Substitutions in a nanobody against a plasmid stabilization protein

The target, a plasmid stabilization protein or one domain of it: MMAKTLIYQIKAEQDVEQAIDYYREKSKVLGNKFYHELMKSYGNISDHPAIGSNRFAYELNIPNLKTWALTDFPYIIFYIEKAEYIHIYRVLHSSRQIPSWMFES

The starting binder, a nanobody: EVKLVESGGGLVQPGGSLRLSCAASGSTSGLNRMGWYRQTPGKQRDLVADISTGGSTFYGDSVKGRFTISRDNTKNTVYLQMNSLKPEDTAVYYCYGMVRFIAMYWGQGTQVTVSS

Computed backbone of the complex, before any changes:
Amino acid sequence: MMAKTLIYQIKAEQDVEQAIDYYREKSKVLGNKFYHELMKSYGNISDHPAIGSNRFAYELNIPNLKTWALTDFPYIIFYIEKAEYIHIYRVLHSSRQIPSWMFES
Amino acid sequence: EVKLVESGGGLVQPGGSLRLSCAASGSTSGLNRMGWYRQTPGKQRDLVADISTGGSTFYGDSVKGRFTISRDNTKNTVYLQMNSLKPEDTAVYYCYGMVRFIAMYWGQGTQVTVSS
């Protein structure tokens, strides 16, 4: 089984850049650790997209929405598997309220 | 679309060396990071090393000091020099390329086996 390409929505790109910058500002070590955990999560999602949690799909009434939580950081990756790609919609801090409008274009 | 082709894998004895190459083709404009993951059977993919167009590098803790990543921006090719190889380095090594967190592409993988 080939790993699928990840395609990031514009807001997801912005979410990631902001999170990386936040941790790098705190320290180089913490920024590197966050980067590693994020990239490991992307690798796992690419290889095994179906394993993610469907918790938010039900709460937000967004069919096929999956989430992947980072292990050591309070961030959640929101994605949907498509036929040929995996679309990364948002990468959000877990303490945020997450209303459905955050996934509207 | 970006296509990635790895080469340089194989069988090597402990303490030996290998050099992996990965060439990117297609829509490579904005391909700002390239690098390598590895995966052993039954385990998750782990980031080995990557490098930006500007030369900024990251190395996983288990390979620091033994592996060196480099990049030829004119050829869109990344290289991984692997020295002092250990049996635990045995894995399928996957090249990846990323366009500024817009898209992340994968190669097909190349097997590296470190065994007596």

The target's site includes a loop at Ala3 to Thr5, a strand from Leu6 to Tyr8, and helical surfaces around Glu13 and from Asn32 to Asp47. The binder's CDR3 runs along the strand, while its CDR1, CDR2 and framework meet the helical face bearing Tyr35 and Met39. Numbering is sequential along each chain, with no antibody scheme.

All structures and outcomes here are computed, and none has been tested by experiment. Each round makes substitutions in the best binder so far, called the reference.

Round 1 is Arg100Gln + Phe101Val in CDR3. Arg100 only brushes target Glu13 and Glu17, while Phe101 packs against target Glu13, Val16, Ile20 and Tyr42. Is this variant a stronger or weaker binder than the reference?

Result: Much weaker, by prediction. No reliable complex emerges. Losing a positive charge near the glutamates or a ring that covers a broad patch could each be responsible.

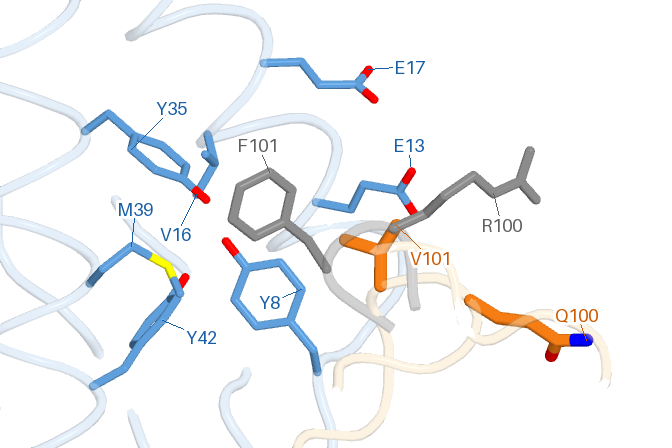
Arg100Gln and Phe101Val near Glu13, Val16, Glu17 and Tyr42, with old side chains gray, new ones orange and target residues blue. Each close-up shows one of several predicted models, with close polar atoms joined by dashes; some don't hold up in repeat predictions, and the text doesn't count them.

Round 2 is Phe58Ser + Phe101Tyr. In CDR2, Phe58 rests on target Asn32, Tyr35 and His36, and Phe101 occupies the patch just described. What does the pair do to binding?

Result: Predicted binding weakens sharply. The binder finds no dependable placement. Serine probably covers too little of the helix, though the hydroxyl added at 101 may also fit poorly.

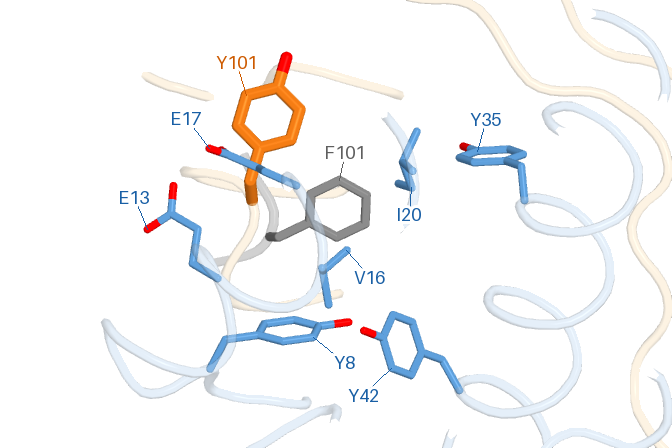
Phe101Tyr laid onto the reference pose, beside target Glu13, Val16, Ile20 and Tyr42.

Round 3 is Asp50Pro + Phe58His + Ala103Pro. Asp50 in CDR2 packs against and hydrogen-bonds to target Tyr35, which Phe58 also touches. Ala103 in CDR3 grazes the target's strand. Would these help or hurt the interaction?

Result: Hurt, and badly, in the prediction. The pose is uncertain. Proline restricts the backbone and lacks an amide hydrogen, so either proline could distort the binder's contact surface.

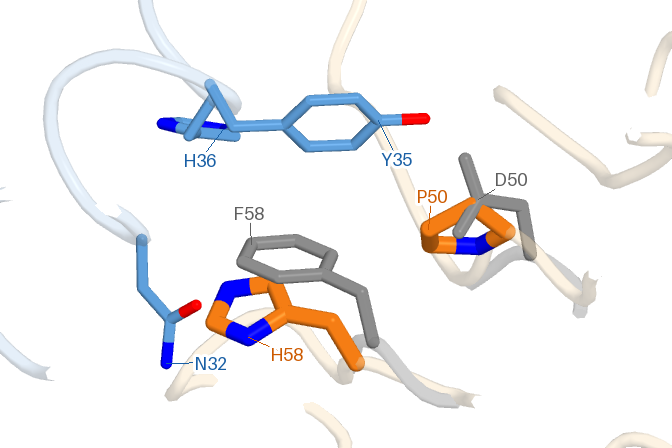
Asp50Pro and Phe58His laid onto the reference pose, near target Asn32, Tyr35 and His36.

Round 4 is Asp50Leu + Ala103Ile + Tyr105His. Asp50 bonds to target Tyr35, Ala103 lies lightly against the strand, and CDR3's Tyr105 packs on target Thr5. Is this binder stronger or weaker?

Result: It is predicted to be far weaker. There is no trustworthy pose to inspect. Leucine cannot make aspartate's side-chain hydrogen bond, which is one possible cost among these changes.

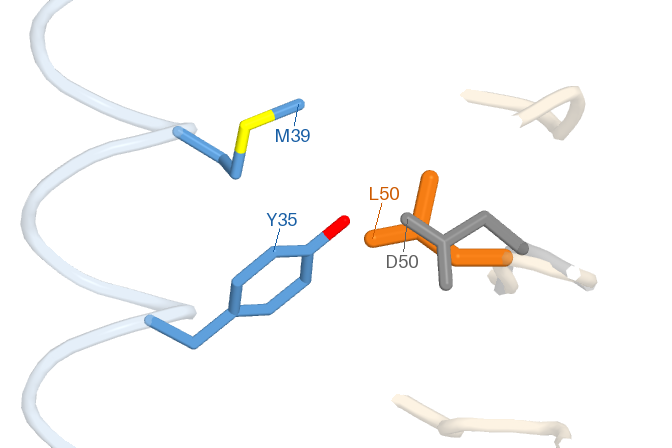
Asp50Leu laid onto the reference pose, near target Tyr35 and Met39.

Round 5 is Phe58Tyr alone, adding a hydroxyl to the ring that lies on target Asn32, Tyr35 and His36. What does that do to binding?

Result: Modelled binding falls steeply. No convincing complex forms. This substitution is responsible in this sequence, but the contacts offer no explanation.

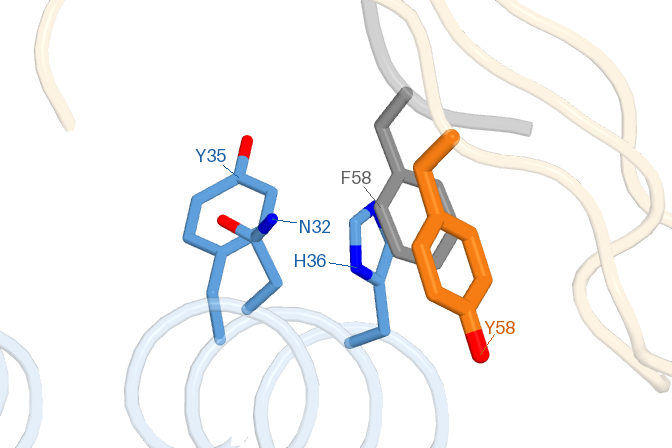
Phe58Tyr beside target Asn32, Tyr35 and His36.

Round 6 is Phe58Met + Arg100Lys + Phe101His. Phe58 lies on the target's Tyr35 helix, Arg100 skims its Glu13 and Glu17, and Phe101 reaches from its Glu13 to Tyr42. Would the trio help or hurt?

Result: Neither, really; predicted binding is about level, and the reference stays. Met58 keeps target Asn32 and Tyr35, Lys100 grazes Glu17, and His101 packs only on Glu13. Binder Met98 gains packing on target Tyr8. Keeping hydrophobic bulk at 58, charge at 100 and a ring at 101 may be enough.

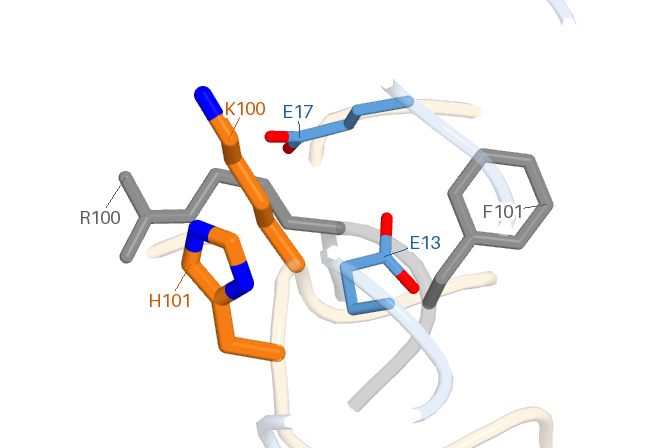
Arg100Lys and Phe101His near target Glu13 and Glu17, with the old binder laid onto the new pose.

Round 7 is Arg33Trp + Ala103Val. Arg33 in CDR1 hydrogen-bonds to target Tyr35, and Ala103 has only glancing contact with the strand. Does this make a stronger or weaker binder?

Result: A much weaker one is predicted. Its placement is unresolved. A rigid indole may be unable to reach the tyrosine as arginine does, or valine may crowd the strand.

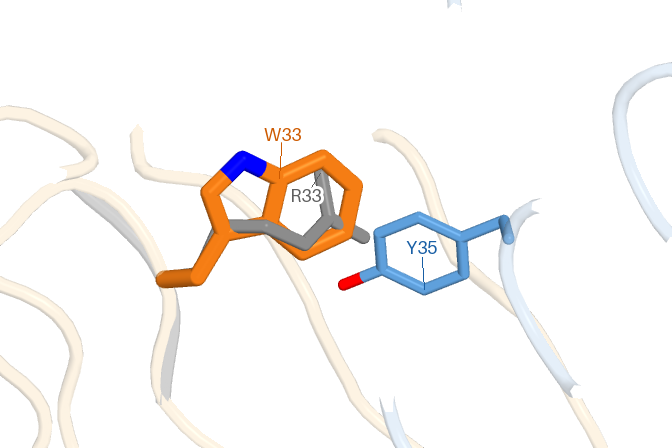
Arg33Trp laid onto the reference pose, beside target Tyr35.

Round 8 is Arg33Ser + Phe58Ile + Phe101Val. Arg33 and Phe58 both engage target Tyr35, while Phe101 covers the patch around target Val16. What happens to binding?

Result: The computed interaction weakens greatly. No pose is credible. Every replacement is smaller, so reach and packing may be lost in several places at once.

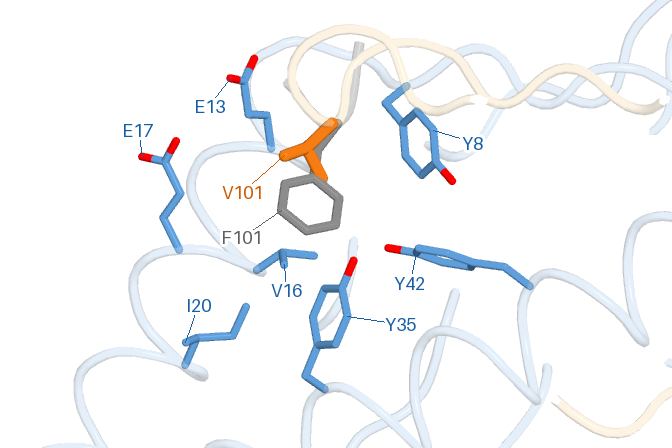
Phe101Val among target Glu13, Val16, Ile20 and Tyr42.

Round 9 is Phe101Val by itself, replacing the ring that touches target Glu13, Val16, Ile20 and Tyr42. Would it help or hurt?

Result: It hurts predicted binding severely. The complex is again unresolved. Valine is hydrophobic but probably too short and branched to stand in for a flat ring. This substitution could alone account for rounds 1 and 8, so those say little about its companions.

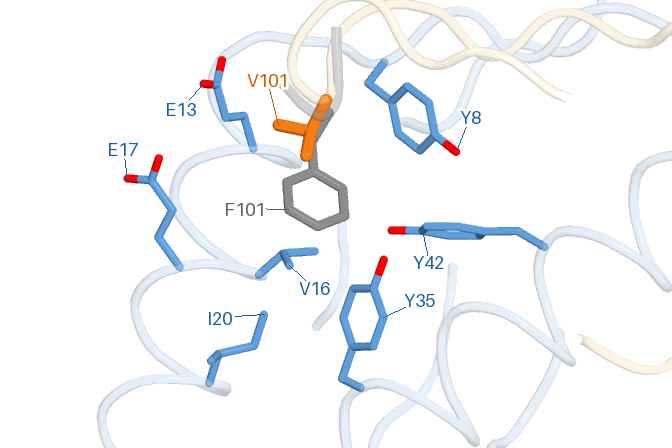
Phe101Val with target Tyr8, Glu13, Val16, Ile20 and Tyr42 around it.

Round 10 is Phe101Trp + Ala103Val, enlarging both the ring near target Val16 and the small residue that brushes the target's strand. Is the binder stronger or weaker?

Result: Far weaker, according to the model. It has no settled pose. Crowding at either position is plausible. Every variant that replaces Ala103 has fared poorly, but always with other substitutions present.

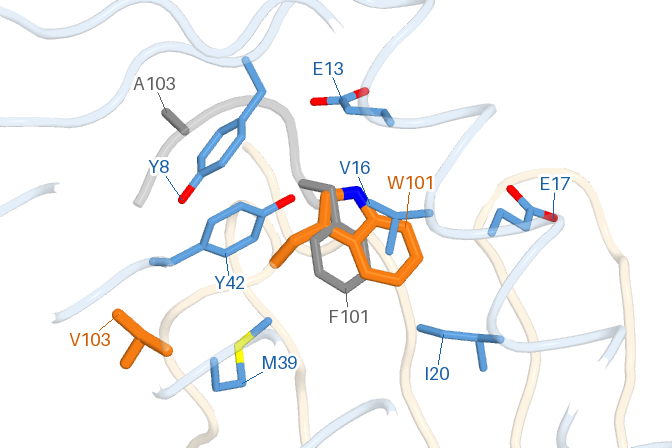
Phe101Trp and Ala103Val near target Tyr8, Glu13, Val16 and Tyr42.

Round 11 is Ser52Thr + Phe58Tyr + Ile102Leu. Ser52 in CDR2 has no lasting target contact, Phe58 lies on target Asn32, Tyr35 and His36, and Ile102 in CDR3 makes a backbone hydrogen bond with the backbone of target Tyr8. What does this set do to binding?

Result: It strengthens predicted binding greatly, and all three substitutions enter the reference. Tyr58 packs on target Tyr35 and His36 and hydrogen-bonds to His36. Leu102 keeps the backbone bond, and Thr52 still makes no steady contact. Binder Asp46 gains packing on target Lys40, while binder Leu47 leaves target His36 and Phe101 leaves target Ile20 and Tyr42.

The new hydrogen bond may contribute, but Phe58Tyr alone did badly in round 5. The gain therefore needs at least one of its companions, perhaps to seat the binder so that the hydroxyl finds a partner.

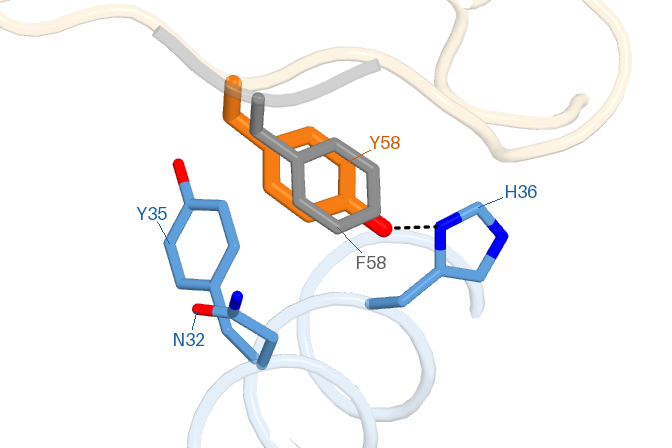
Phe58Tyr against target Asn32, Tyr35 and His36.

Round 12 is Leu102Phe, at the residue whose backbone pairs with target Tyr8. Would an aromatic side chain help or hurt?

Result: It helps predicted binding, and Phe102 is carried forward. The backbone bond persists, and the steady contacts show no change that explains the gain. The broader ring may cover the strand better near target Ile7.

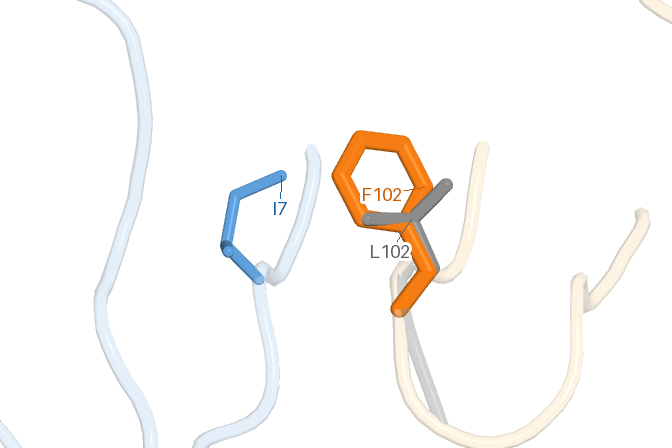
Leu102Phe beside target Ile7.

Round 13 is Asp50Ser + Tyr58Phe + Tyr96Phe. Asp50 bonds to target Tyr35. Tyr58 now packs on target Asn32, Tyr35 and His36, with its bond to His36, and CDR3's Tyr96 rests on target Met39. Is the variant stronger or weaker?

Result: Much weaker in the prediction, so the reference stands. Ser50 has no steady contact, Phe58 only packs on His36, and Phe96 stays on Met39. Binder Asp46 loses target His36 and Lys40, and binder Leu47 loses Tyr35, although Phe101 gains target Glu17. Removing the polar groups at 50 and 58 probably loosens the hold on this helix.

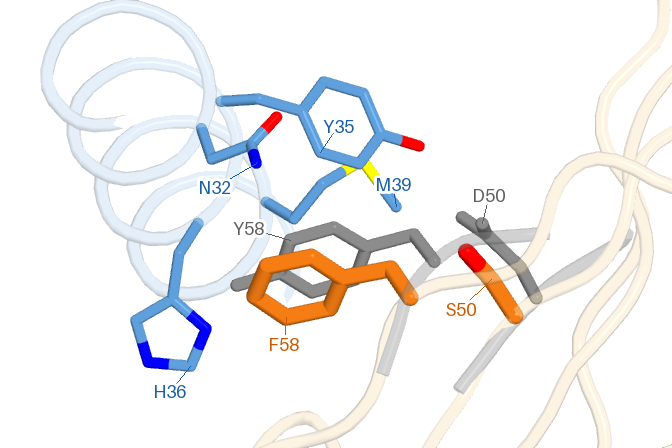
Asp50Ser and Tyr58Phe near target Asn32, Tyr35, His36 and Met39.

Round 14 is Asn32Asp + Arg33Lys in CDR1. The binder's own Asn32 has no steady target contact, while Arg33 hydrogen-bonds to target Tyr35. What does this pair do to binding?

Result: Predicted binding strengthens, and both join the reference. Lys33 preserves the bond, as suits another long, flexible donor, and Asp32 makes no lasting contact. The contacts do not explain the improvement, and neither substitution can be credited alone.

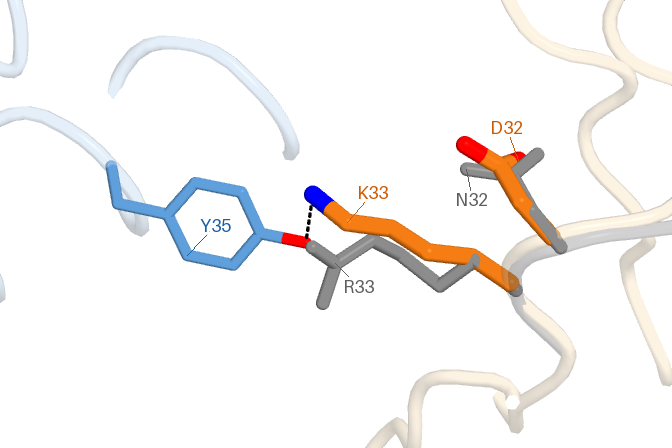
Asn32Asp and Arg33Lys near target Tyr35.

Round 15 is Tyr58Trp + Tyr105Asn. Tyr58 packs along the target's Tyr35 helix and bonds to its His36, while Tyr105 covers target Thr5. Would these help or hurt?

Result: They are predicted to hurt a great deal, leaving the reference unchanged. No reliable pose remains. Tryptophan lacks the hydroxyl and may be too large, while asparagine gives up aromatic packing on the target's loop.

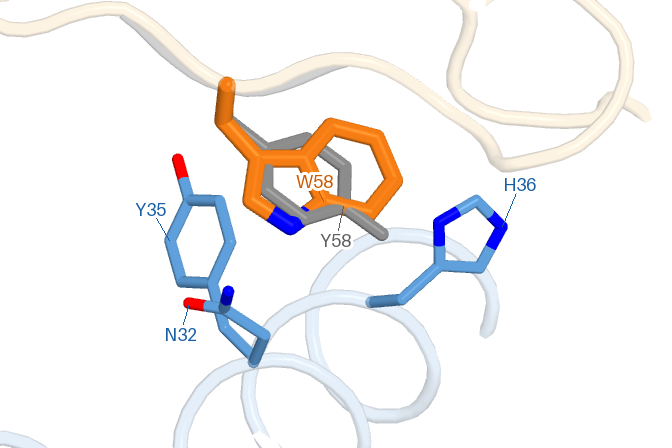
Tyr58Trp laid onto the reference pose, beside target Asn32, Tyr35 and His36.

Round 16 is Tyr58Ile + Phe101Arg. Tyr58 holds target Asn32, Tyr35 and His36. Phe101 now packs on target Ile10 and Glu13, with its backbone hydrogen-bonded to Glu13. Is this binder stronger or weaker than the reference?

Result: It is predicted to be far weaker and is set aside. Ile58 touches only Tyr35, and Arg101 packs on Glu13 without forming a salt bridge. Binder Asp46 loses target Lys40 and binder Trp106 loses its bond to the target's Lys4 backbone. Binder Leu47 and Gln108 gain packing on target His36 and Met2, respectively, which apparently cannot make up for the lost rings and hydrogen bonds.

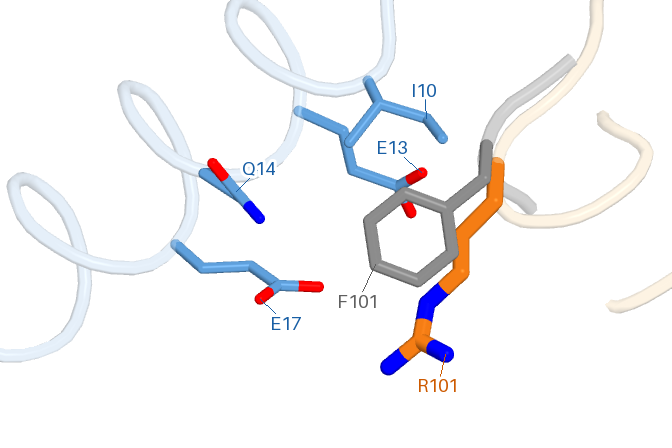
Phe101Arg near target Ile10, Glu13, Gln14 and Glu17.

The best design overall comes from round 14 and carries Asn32Asp + Arg33Lys + Ser52Thr + Phe58Tyr + Ile102Phe. It has a confidently modelled interface and is predicted to bind far better than the start.

Its sequence: EVKLVESGGGLVQPGGSLRLSCAASGSTSGLDKMGWYRQTPGKQRDLVADITTGGSTYYGDSVKGRFTISRDNTKNTVYLQMNSLKPEDTAVYYCYGMVRFFAMYWGQGTQVTVSS

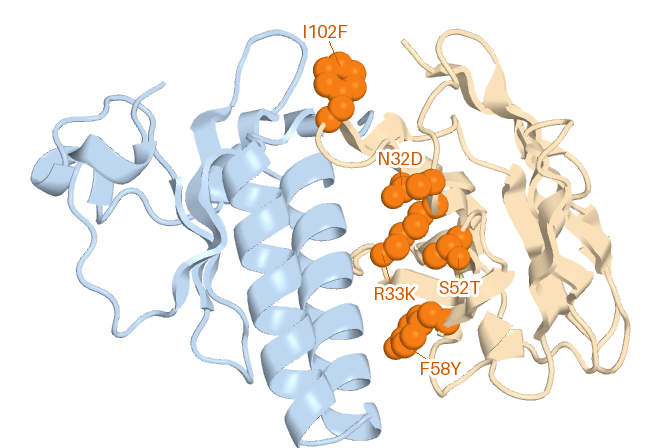
The final complex, with the target pale blue, the binder pale orange and side chains that differ from the start as orange spheres.

What does this target want from a binder? Around target Tyr35 and His36, the predictions favor packing combined with hydrogen bonds: a long donor at binder position 33, aspartate at 50, and tyrosine at 58 when accompanied by the changes at 52 and 102.

Along the target's strand, they favor backbone pairing from binder positions 102 and 104 to Tyr8 and Leu6, with Phe102 packing on Ile7 in the final model. Near the target's glutamates, the favored design keeps a modest ring at 101 and a positive residue at 100, where arginine forms a salt bridge with Glu17.

It also retains contacts never tested on their own. Binder Tyr37, Leu47, Tyr96 and Met98 gather on target Met39, binder Gln39 and Arg45 engage target Asp47, and binder Tyr105 and Trp106 hold the target's opening loop.

The clearest things to avoid are valine at 101 and tyrosine at 58 without its companions. The predictions also discourage replacing Asp50, Ala103 or Tyr105, or putting tryptophan at 33, 58 or 101, though that evidence comes only from combined substitutions.